Student: The target is an inorganic pyrophosphatase from bacteria, and the binder is a nanobody (VHH).
Target sequence: MSQFSIYCKDKLVGHSKLESSDPPMGVAFGDFIPNNTYEDVKPEIVVSYGHQEHLELKVFTESGKQIPCIAVAIQDNTAELPEWLIVEVLGIPYPEYEEIFPQHVEAYKNKFKK
Starting binder sequence: EVQLVESGGGLVRAGGSLRLSCAASLRSPGSFIRSMGWFRQDPGKEREFVAAIALSVDLASYPDSVKGRFTISKDNARNAVYLQMNNLKPEDTAVYYCAVLLYNVKLSEDLEYWGQGTQVTVSS

Here is the predicted structure of the unmutated complex.
């Protein structure tokens, strides 16, 4: 399973496998695994969920290609529950969604065949 | 626990408009609402997707059958969504169900919650 790199502007802040999905909305999301640099931006991330455009969050594949999307968001509610640290990549257009996440498209199709 | 309050609907003539509302109250620890929207169902048929909107960003989705006529919007402070239905046609007649997609962080699971449904009837 691929490991995706999450940037805040030009700084790497962590990684995610983007293991969860909502393919009709062009969404991939998953656990966010922060690095030490994340601590510099964490206070702003915590208070800005829902309006994080100023943080210029970006996601890259392992090969270094930026994922096209409408938005990237980090939901940090670790003060409430330590596991509650999620990154969302939203509005990934087709055909790019299926090229990057063929497994999510297949899993979604199979969910309705049974 | 999720409780849904649906409102709107009714009888209108073809070409008319209606506005549906759905508000959610969430009491599920470690969960958040990812998206809200509507499905509709004619008697004897499968439910059909109508509209959905993400709560984290301005991202909405519609099938071709309603694109350009229906608009979904949100009020994040109230966990509420609204469906503006314009230029209604007899084929839009159905029961409209509010749907909430919730993610439980500990279980890593999507959970779906459905409203009781709101009748929309479009007469010729």
């Amino acid at each position: 399973m691929s490991q995706f790199s999450i940037y805040c502007k030009d700084k790497l802040v962590g990684h995610s496998k983007l293991e969860s999905s909502d393919p009709p909305m062009g969404v991939a999301f998953g656990d966010f695994i922060p690095n030490n640099t994340y601590e510099d931006v964490k206070p702003e991330i915590v208070v800005s969920y829902g309006h994080q455009e100023h943080l210029e969050l970006k996601v890259f594949t392992e090969s270094g290609k930026q994922i096209p999307c409408i938005a990237v968001a980090i939901q940090d509610n670790t003060a409430e529950l330590p596991e509650w640290l999620i990154v969302e990549v939203l509005g990934i257009p087709y055909p790019e969604y299926e090229e990057i996440f063929p497994q999510h498209v297949e899993a979604y199709k199979n969910k309705f065949k049974k | 626990e999720v409780q849904l309050v649906e409102s709107g609907g009714g009888l209108v003539r073809a070409g008319g408009s209606l506005r549906l509302s759905c508000a959610a109250s969430l009491r599920s620890p470690g969960s958040f609402i990812r998206s809200m929207g509507w499905f509709r169902q004619d008697p004897g048929k499968e439910r059909e997707f109508v509209a959905a909107i993400a709560l984290s960003v301005d991202l909405a989705s519609y099938p071709d059958s309603v694109k350009g006529r229906f608009t979904i919007s949100k009020d994040n402070a109230r966990n509420a969504v609204y469906l503006q239905m314009n230029n209604l046609k007899p084929e839009d007649t159905a029961v409209y169900y509010c749907a909430v997609l919730l993610y439980n962080v500990k279980l890593s699971e999507d959970l779906e919650y459905w409203g009781q449904g709101t009748q929309v009837t479009v007469s010729s």
Where does the binder sit on the target?

Tutor: Numbering here simply runs along each chain. The starting binder uses all three of its loops. In CDR1, F32 lies against the target's Q75 and W84, while R34 forms a salt bridge with D22 and rests on F29. In CDR2, S56 meets the target's Y49, V57 meets L90, and L59 covers M25, L90 and G91. In CDR3, Y103 contacts F29, V105 contacts L81, E83 and W84, and K106 contacts L81. So the site mixes greasy surface with acidic residues. Bear in mind that these structures and rankings all come from prediction; nobody has measured binding.

Student: Start with CDR1. The binder's S35 makes only slight contact with the target's D22. What does S35->T do?

Tutor: By the score, it is level with the reference, which stays the starting design. T35 now hydrogen-bonds to D22. Threonine keeps serine's hydroxyl and adds little bulk, which probably explains why so little changes.

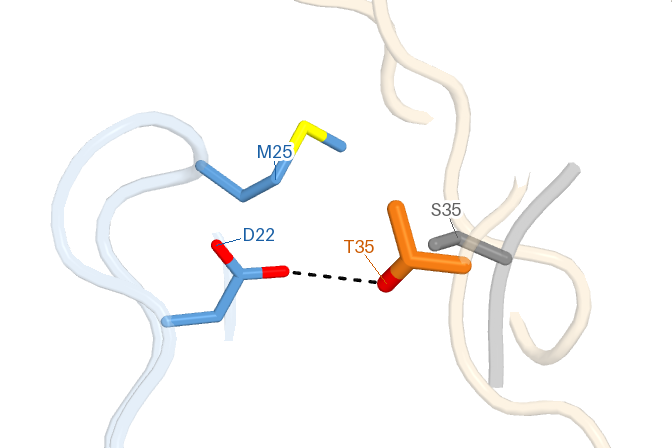
Close-up of S35->T beside the target's D22 and M25, with the old side chain in gray, the new one in orange and the target's residues in blue. In every panel, a dashed line is a polar contact in that particular model; the text counts only contacts that most of the models share.

Student: Next, a double mutation: L59->K in CDR2 and Y103->D in CDR3. L59 covers the target's M25, L90 and G91, and Y103 lies on F29.

Tutor: This variant is far inferior by the score, so the reference stands. The model no longer places either new residue reliably, so there are no new contacts to read. Both mutations put a charge where an uncharged side chain met a largely nonpolar surface, a likely problem, but the pair can't tell us which one matters more.

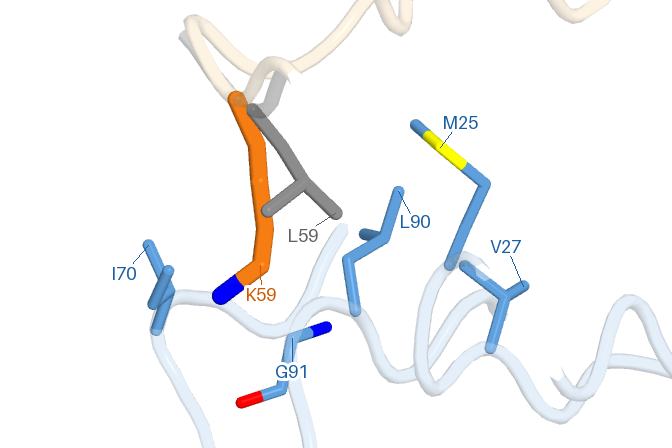
Close-up of L59->K, with the variant laid onto the earlier design's pose, near the target's M25, V27, I70, L90 and G91.

Student: Back to S35, still lightly touching D22. What about a much larger residue, S35->Y?

Tutor: It is computed to be unfavorable, and the reference is unchanged. Y35 does gain contact with the target's D22 and M25, but L59 loses its contact with G91. Since threonine is tolerated here, sheer size is the likelier culprit.

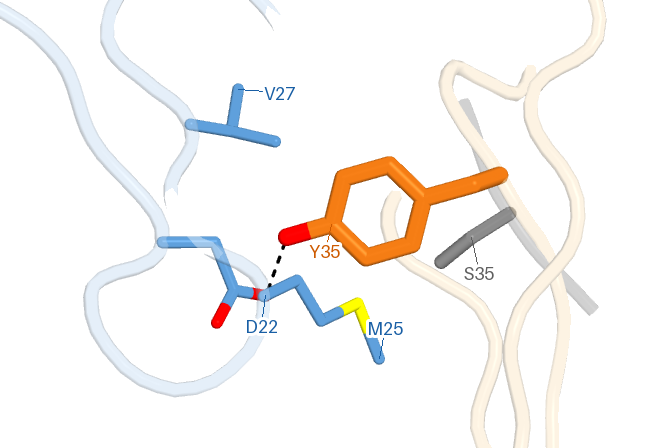
Close-up of S35->Y near the target's D22, M25 and V27.

Student: I53 in CDR2 only grazes the target's M25. Does I53->L matter?

Tutor: Hardly: the score puts it on a par with the reference, which we keep. L53 grazes M25 just as I53 did, though L59 again loses G91. One nonpolar side chain has replaced another of the same size, so a neutral result is unsurprising.

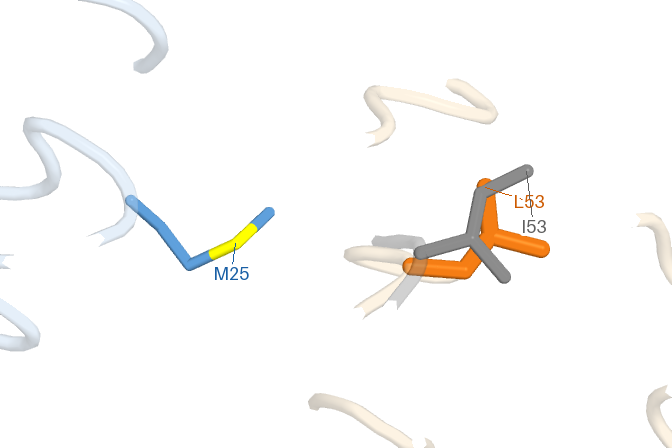
Close-up of I53->L next to the target's M25.

Student: Then a harsher test at the same place, I53->D. It swaps a greasy residue for a charged one, against that same slight contact with M25.

Tutor: Again there is no real difference by the score, and the starting design remains the reference. D53 still only grazes M25. Elsewhere, S35 gains a hydrogen bond to the target's D22, A52 reaches M25 and L101 reaches D22, yet the ranking doesn't rise. Position 53 probably contributes little, as both of its mutations suggest.

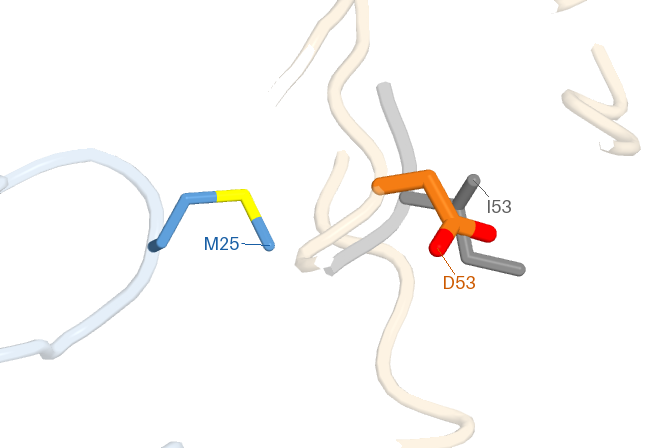
Close-up of I53->D next to the target's M25.

Student: Now R34->L in CDR1 together with L102->G in CDR3. R34 holds the salt bridge with D22 and rests on F29; L102 has no steady contact with the target.

Tutor: The variant is computed to be strongly unfavorable, so it isn't carried forward. Neither new residue is placed with confidence. Losing the arginine's charge could hurt, but so could putting a flexible glycine in CDR3, and this pair can't separate them.

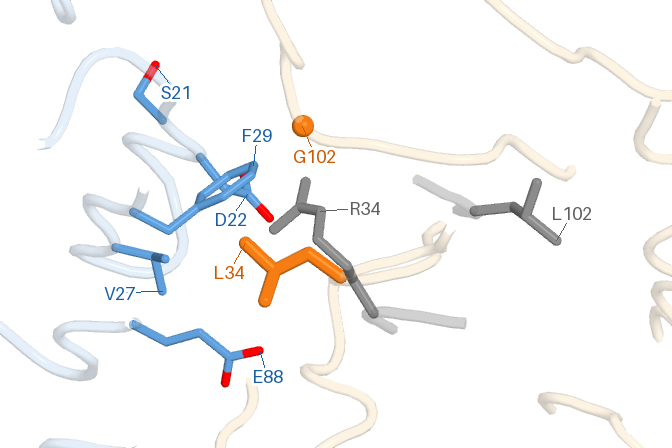
Close-up of R34->L and L102->G near the target's S21, D22, V27, F29 and E88.

Student: L59 came up earlier alongside another change. What happens with L59->N alone, given its contacts with M25, L90 and G91?

Tutor: Taken alone, it is inferior by the score, and the reference holds. N59 makes only faint contact with the target's M25, I70 and G91. F32 and Y103 both pick up I86, but that doesn't make up the difference. A small polar side chain is probably a poor substitute for leucine on this greasy patch.

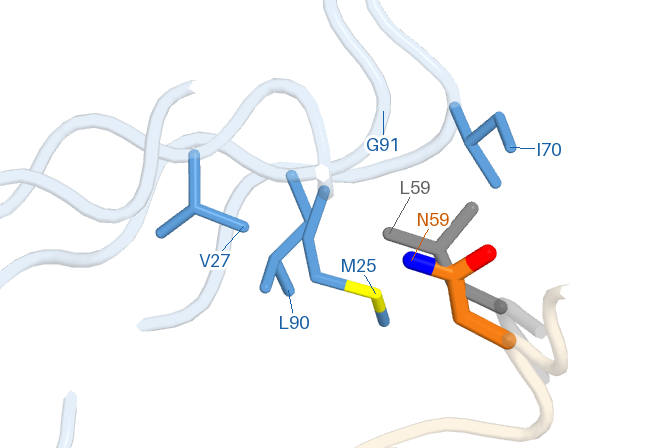
Close-up of L59->N near the target's M25, V27, I70, L90 and G91.

Student: F32 lies against the target's Q75 and W84. Would F32->H, still aromatic but more polar, do as well?

Tutor: No, the score makes it inferior to the reference, which doesn't change. H32 keeps W84 and hydrogen-bonds to Q75. R34 also gains a salt bridge with the target's E88, and A52 reaches M25. Despite those gains the variant falls back, perhaps because histidine is more polar than phenylalanine.

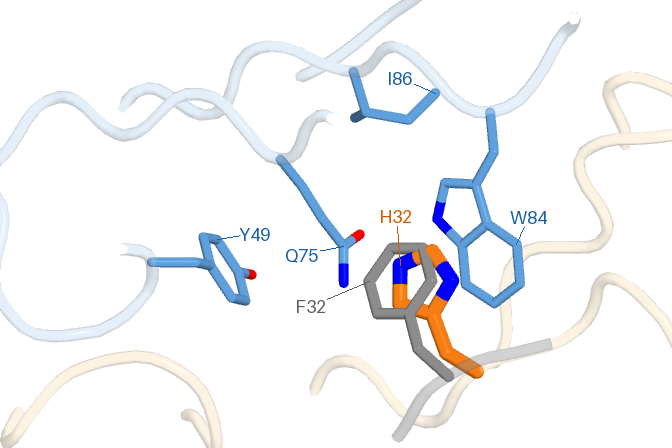
Close-up of F32->H near the target's Y49, Q75, W84 and I86.

Student: Another pair: G30->S in CDR1 and V57->I in CDR2. The binder's G30 sits loosely near L81 and W84, and V57 rests on L90.

Tutor: The two together come out even with the reference, so nothing is adopted. S30 stays loosely placed and I57 still rests on L90. S35 gains a hydrogen bond to D22, A52 gains M25, and V105 trades L81 and E83 for I86. Isoleucine keeps position 57 nonpolar, which fits a neutral result, though a tie from two mutations could hide opposing effects.

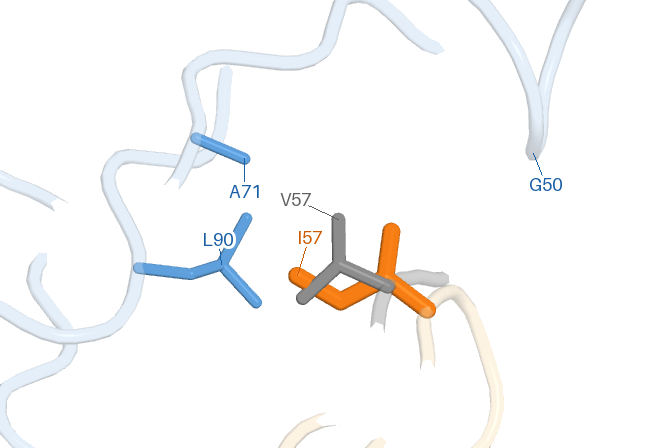
Close-up of V57->I near the target's G50, A71 and L90.

Student: And if position 57 turns polar, with V57->N replacing the valine that rests on L90?

Tutor: That is computed to be unfavorable, and the reference stays put. N57 has only a weak contact with L90. The variant gains the same three contacts elsewhere as I53->D did, but here they don't prevent a drop. The likely reason is that asparagine's polar side chain suits L90 less well than valine does.

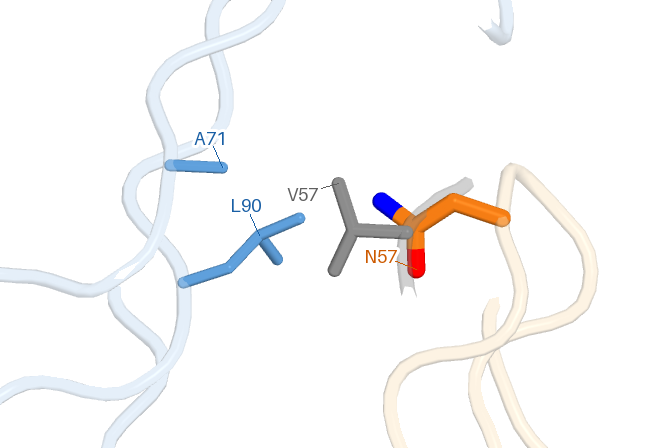
Close-up of V57->N near the target's A71 and L90.

Student: S61, also in CDR2, lightly touches the target's P24 and M25. Does the longer S61->Q help?

Tutor: It neither helps nor hurts by the score, so we keep the reference. Q61 makes firmer contact with M25. Its extra length plausibly explains that contact, but the prediction gives it no credit.

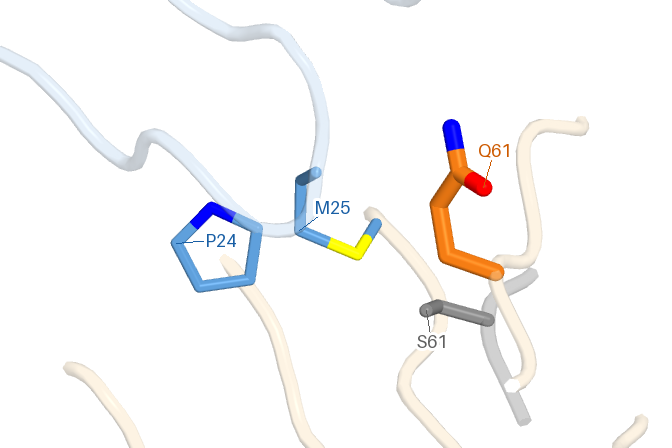
Close-up of S61->Q near the target's P24 and M25.

Student: In CDR3, Y103 lies on the target's F29. What if Y103->L keeps the grease but drops the ring?

Tutor: It proves inferior by the score, and the starting design is still the reference. L103 stays on F29, but V105 loses its contact with E83. Leucine has neither tyrosine's aromatic ring nor its hydroxyl, and either loss may count.

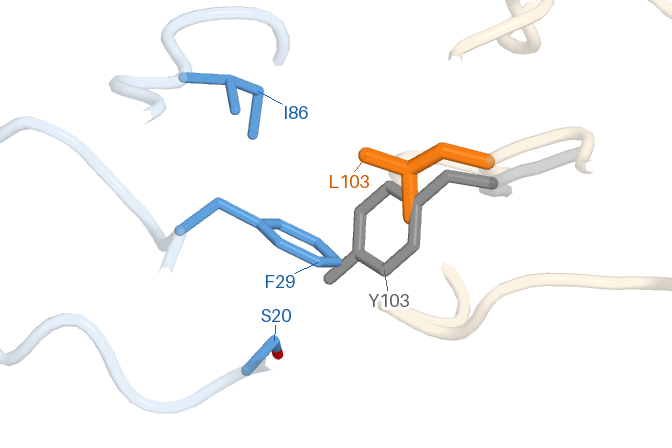
Close-up of Y103->L near the target's S20, F29 and I86.

Student: Back to F32, which lies on Q75 and W84. How does F32->K fare?

Tutor: It is far inferior by the score, so the reference remains. The model can't place K32 dependably, which leaves no contacts to compare. A positive charge in place of a nonpolar side chain facing W84 is the likely trouble.

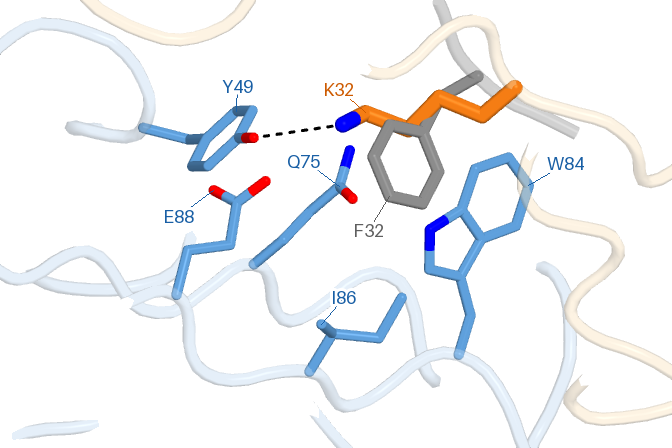
Close-up of F32->K near the target's Y49, Q75, W84, I86 and E88.

Student: D110, late in CDR3, makes only slight contact with the target's S21 and F29. What does D110->A do?

Tutor: This variant is superior by the score and becomes the new reference. A110 itself only brushes S20. Around it, F32 gains I86, R34 gains a salt bridge with the target's E88, and S35 gains a hydrogen bond to D22. Removing a negative charge from a site that already holds several acidic residues may be what helps.

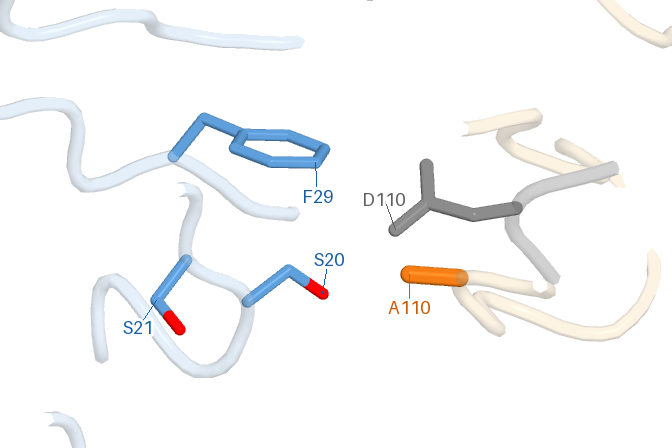
Close-up of D110->A near the target's S20, S21 and F29.

Student: With A110 in place, consider A52->Y in CDR2. A52 rests on the target's M25.

Tutor: Against the new reference it is computed to be strongly unfavorable, so A52 stays. Oddly, Y52 keeps M25 and adds V27, and L101 gains F29. The contacts don't explain the fall; tyrosine's much greater bulk is one possible cause.

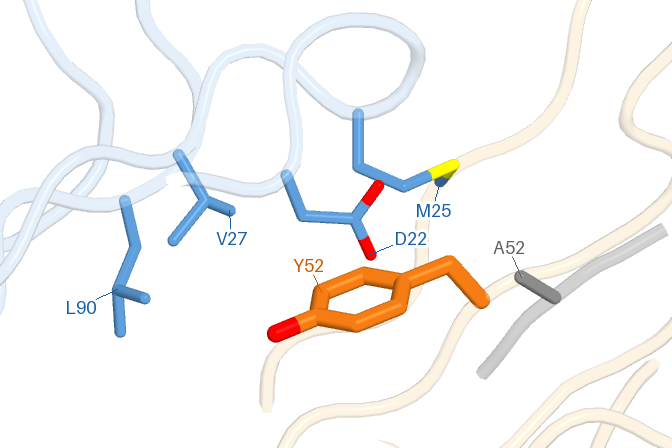
Close-up of A52->Y near the target's D22, M25, V27 and L90.

Student: Next, R34->I with L59->Y. In the current reference, R34 rests on F29 and has its salt bridge with E88, while L59 rests on M25 and L90.

Tutor: The pair is superior by the score, and both mutations are carried forward. I34 contacts the target's F29 and E88. Y59 touches M25, I70 and G91, and its side chain hydrogen-bonds to M25's backbone. S56 also gains a hydrogen bond to E88, V57 gains A71 and L101 gains F29, while V105 loses E83. Tyrosine can combine broad nonpolar contact with a hydrogen bond, which may help, but the pair doesn't show how much each mutation contributes.

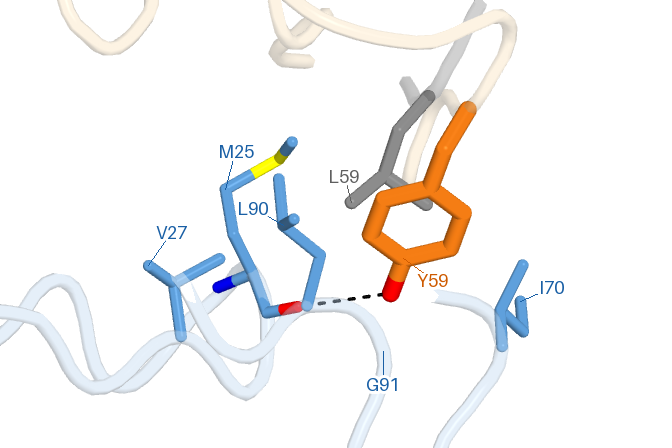
Close-up of L59->Y near the target's M25, V27, I70, L90 and G91.

Student: A110 now rests on the target's F29. Does A110->S change anything?

Tutor: Nothing that the score registers, so the reference keeps its alanine. S110 touches S20 and F29 only lightly. Serine is also small and uncharged, which probably explains the tie.

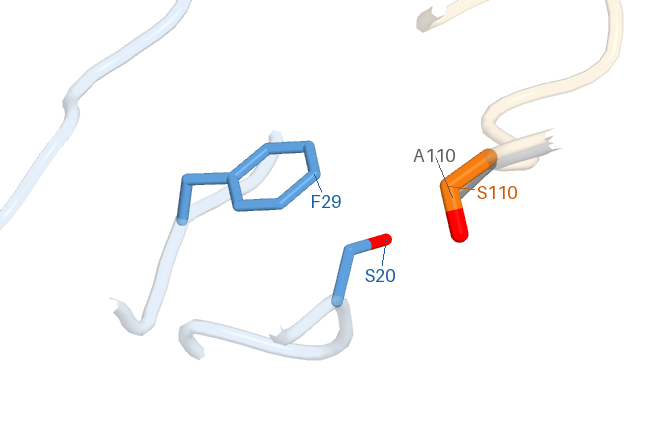
Close-up of A110->S near the target's S20 and F29.

Student: And the longer A110->Q, replacing the same contact with F29?

Tutor: The score sees it as equivalent, and A110 stays in the reference. Q110's side chain hydrogen-bonds to the backbone of the target's S21, but S108 loses its hydrogen bond to D31. One polar contact gained and another lost may roughly cancel.

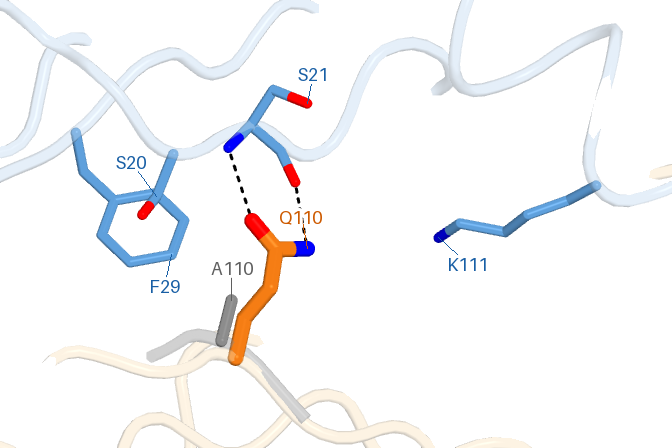
Close-up of A110->Q near the target's S20, S21, F29 and K111.

Student: Position 32 again. In the current reference F32 rests on Q75, W84 and I86. What about F32->V?

Tutor: It is computed to be favorable and becomes the reference. V32 keeps W84 and I86 but gives up Q75. Y59 gains L90, Y103 gains the target's G30 and V105 gains E83, while E112 keeps a salt bridge with K111 but loses its other contact there. Valine is smaller yet still nonpolar, which may suit W84 and I86.

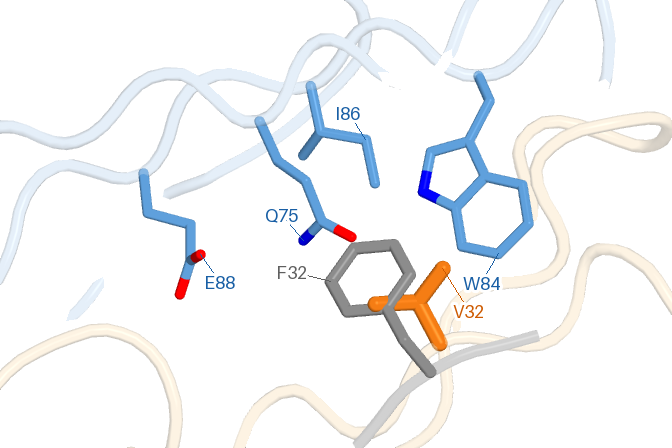
Close-up of F32->V near the target's Q75, W84, I86 and E88.

Student: So which design finishes on top, and how does it compare with the start?

Tutor: It is this one, carrying F32->V, R34->I, L59->Y and D110->A, and it is far superior to the starting design by the score.
Final binder sequence: EVQLVESGGGLVRAGGSLRLSCAASLRSPGSVIISMGWFRQDPGKEREFVAAIALSVDYASYPDSVKGRFTISKDNARNAVYLQMNNLKPEDTAVYYCAVLLYNVKLSEALEYWGQGTQVTVSS

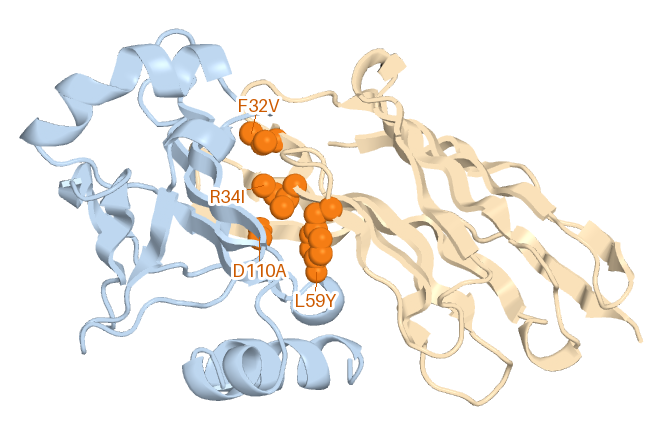
The whole final complex, with the target in pale blue, the binder in pale orange and the side chains that differ from the start shown as orange spheres.

Student: What does this target want from a binder, then?

Tutor: The predictions favor nonpolar side chains where the binder meets the target's greasy surface. Position 32 should be nonpolar, facing W84 and I86: valine ranks above phenylalanine, while histidine and lysine both fall behind. Position 57 should also stay nonpolar against L90 and A71, since asparagine loses ground; isoleucine looks acceptable, though it was tried only alongside G30->S.

Student: And the tyrosines?

Tutor: Y59 is favored over M25, I70, L90 and G91, with the caveat that it arrived with I34. Asparagine there is inferior by itself, and lysine fails in a pair. Y103 is worth keeping: in the final model it contacts F29, G30 and I86 and hydrogen-bonds to E19 and D31. Leucine is inferior there, and aspartate appears only in the failed pair with K59.

Student: Which positions need restraint?

Tutor: Keep 35 and 52 small, because tyrosine is unfavorable at both. At 110, avoid the negative charge; alanine, serine and glutamine rank alike. Positions 53 and 61 tolerate what was tried, so they offer little leverage. Position 34 is unsettled: isoleucine succeeds alongside Y59 and leucine fails alongside G102, so neither result isolates it. Finally, don't just count contacts: several variants gain some and still rank no better, or worse.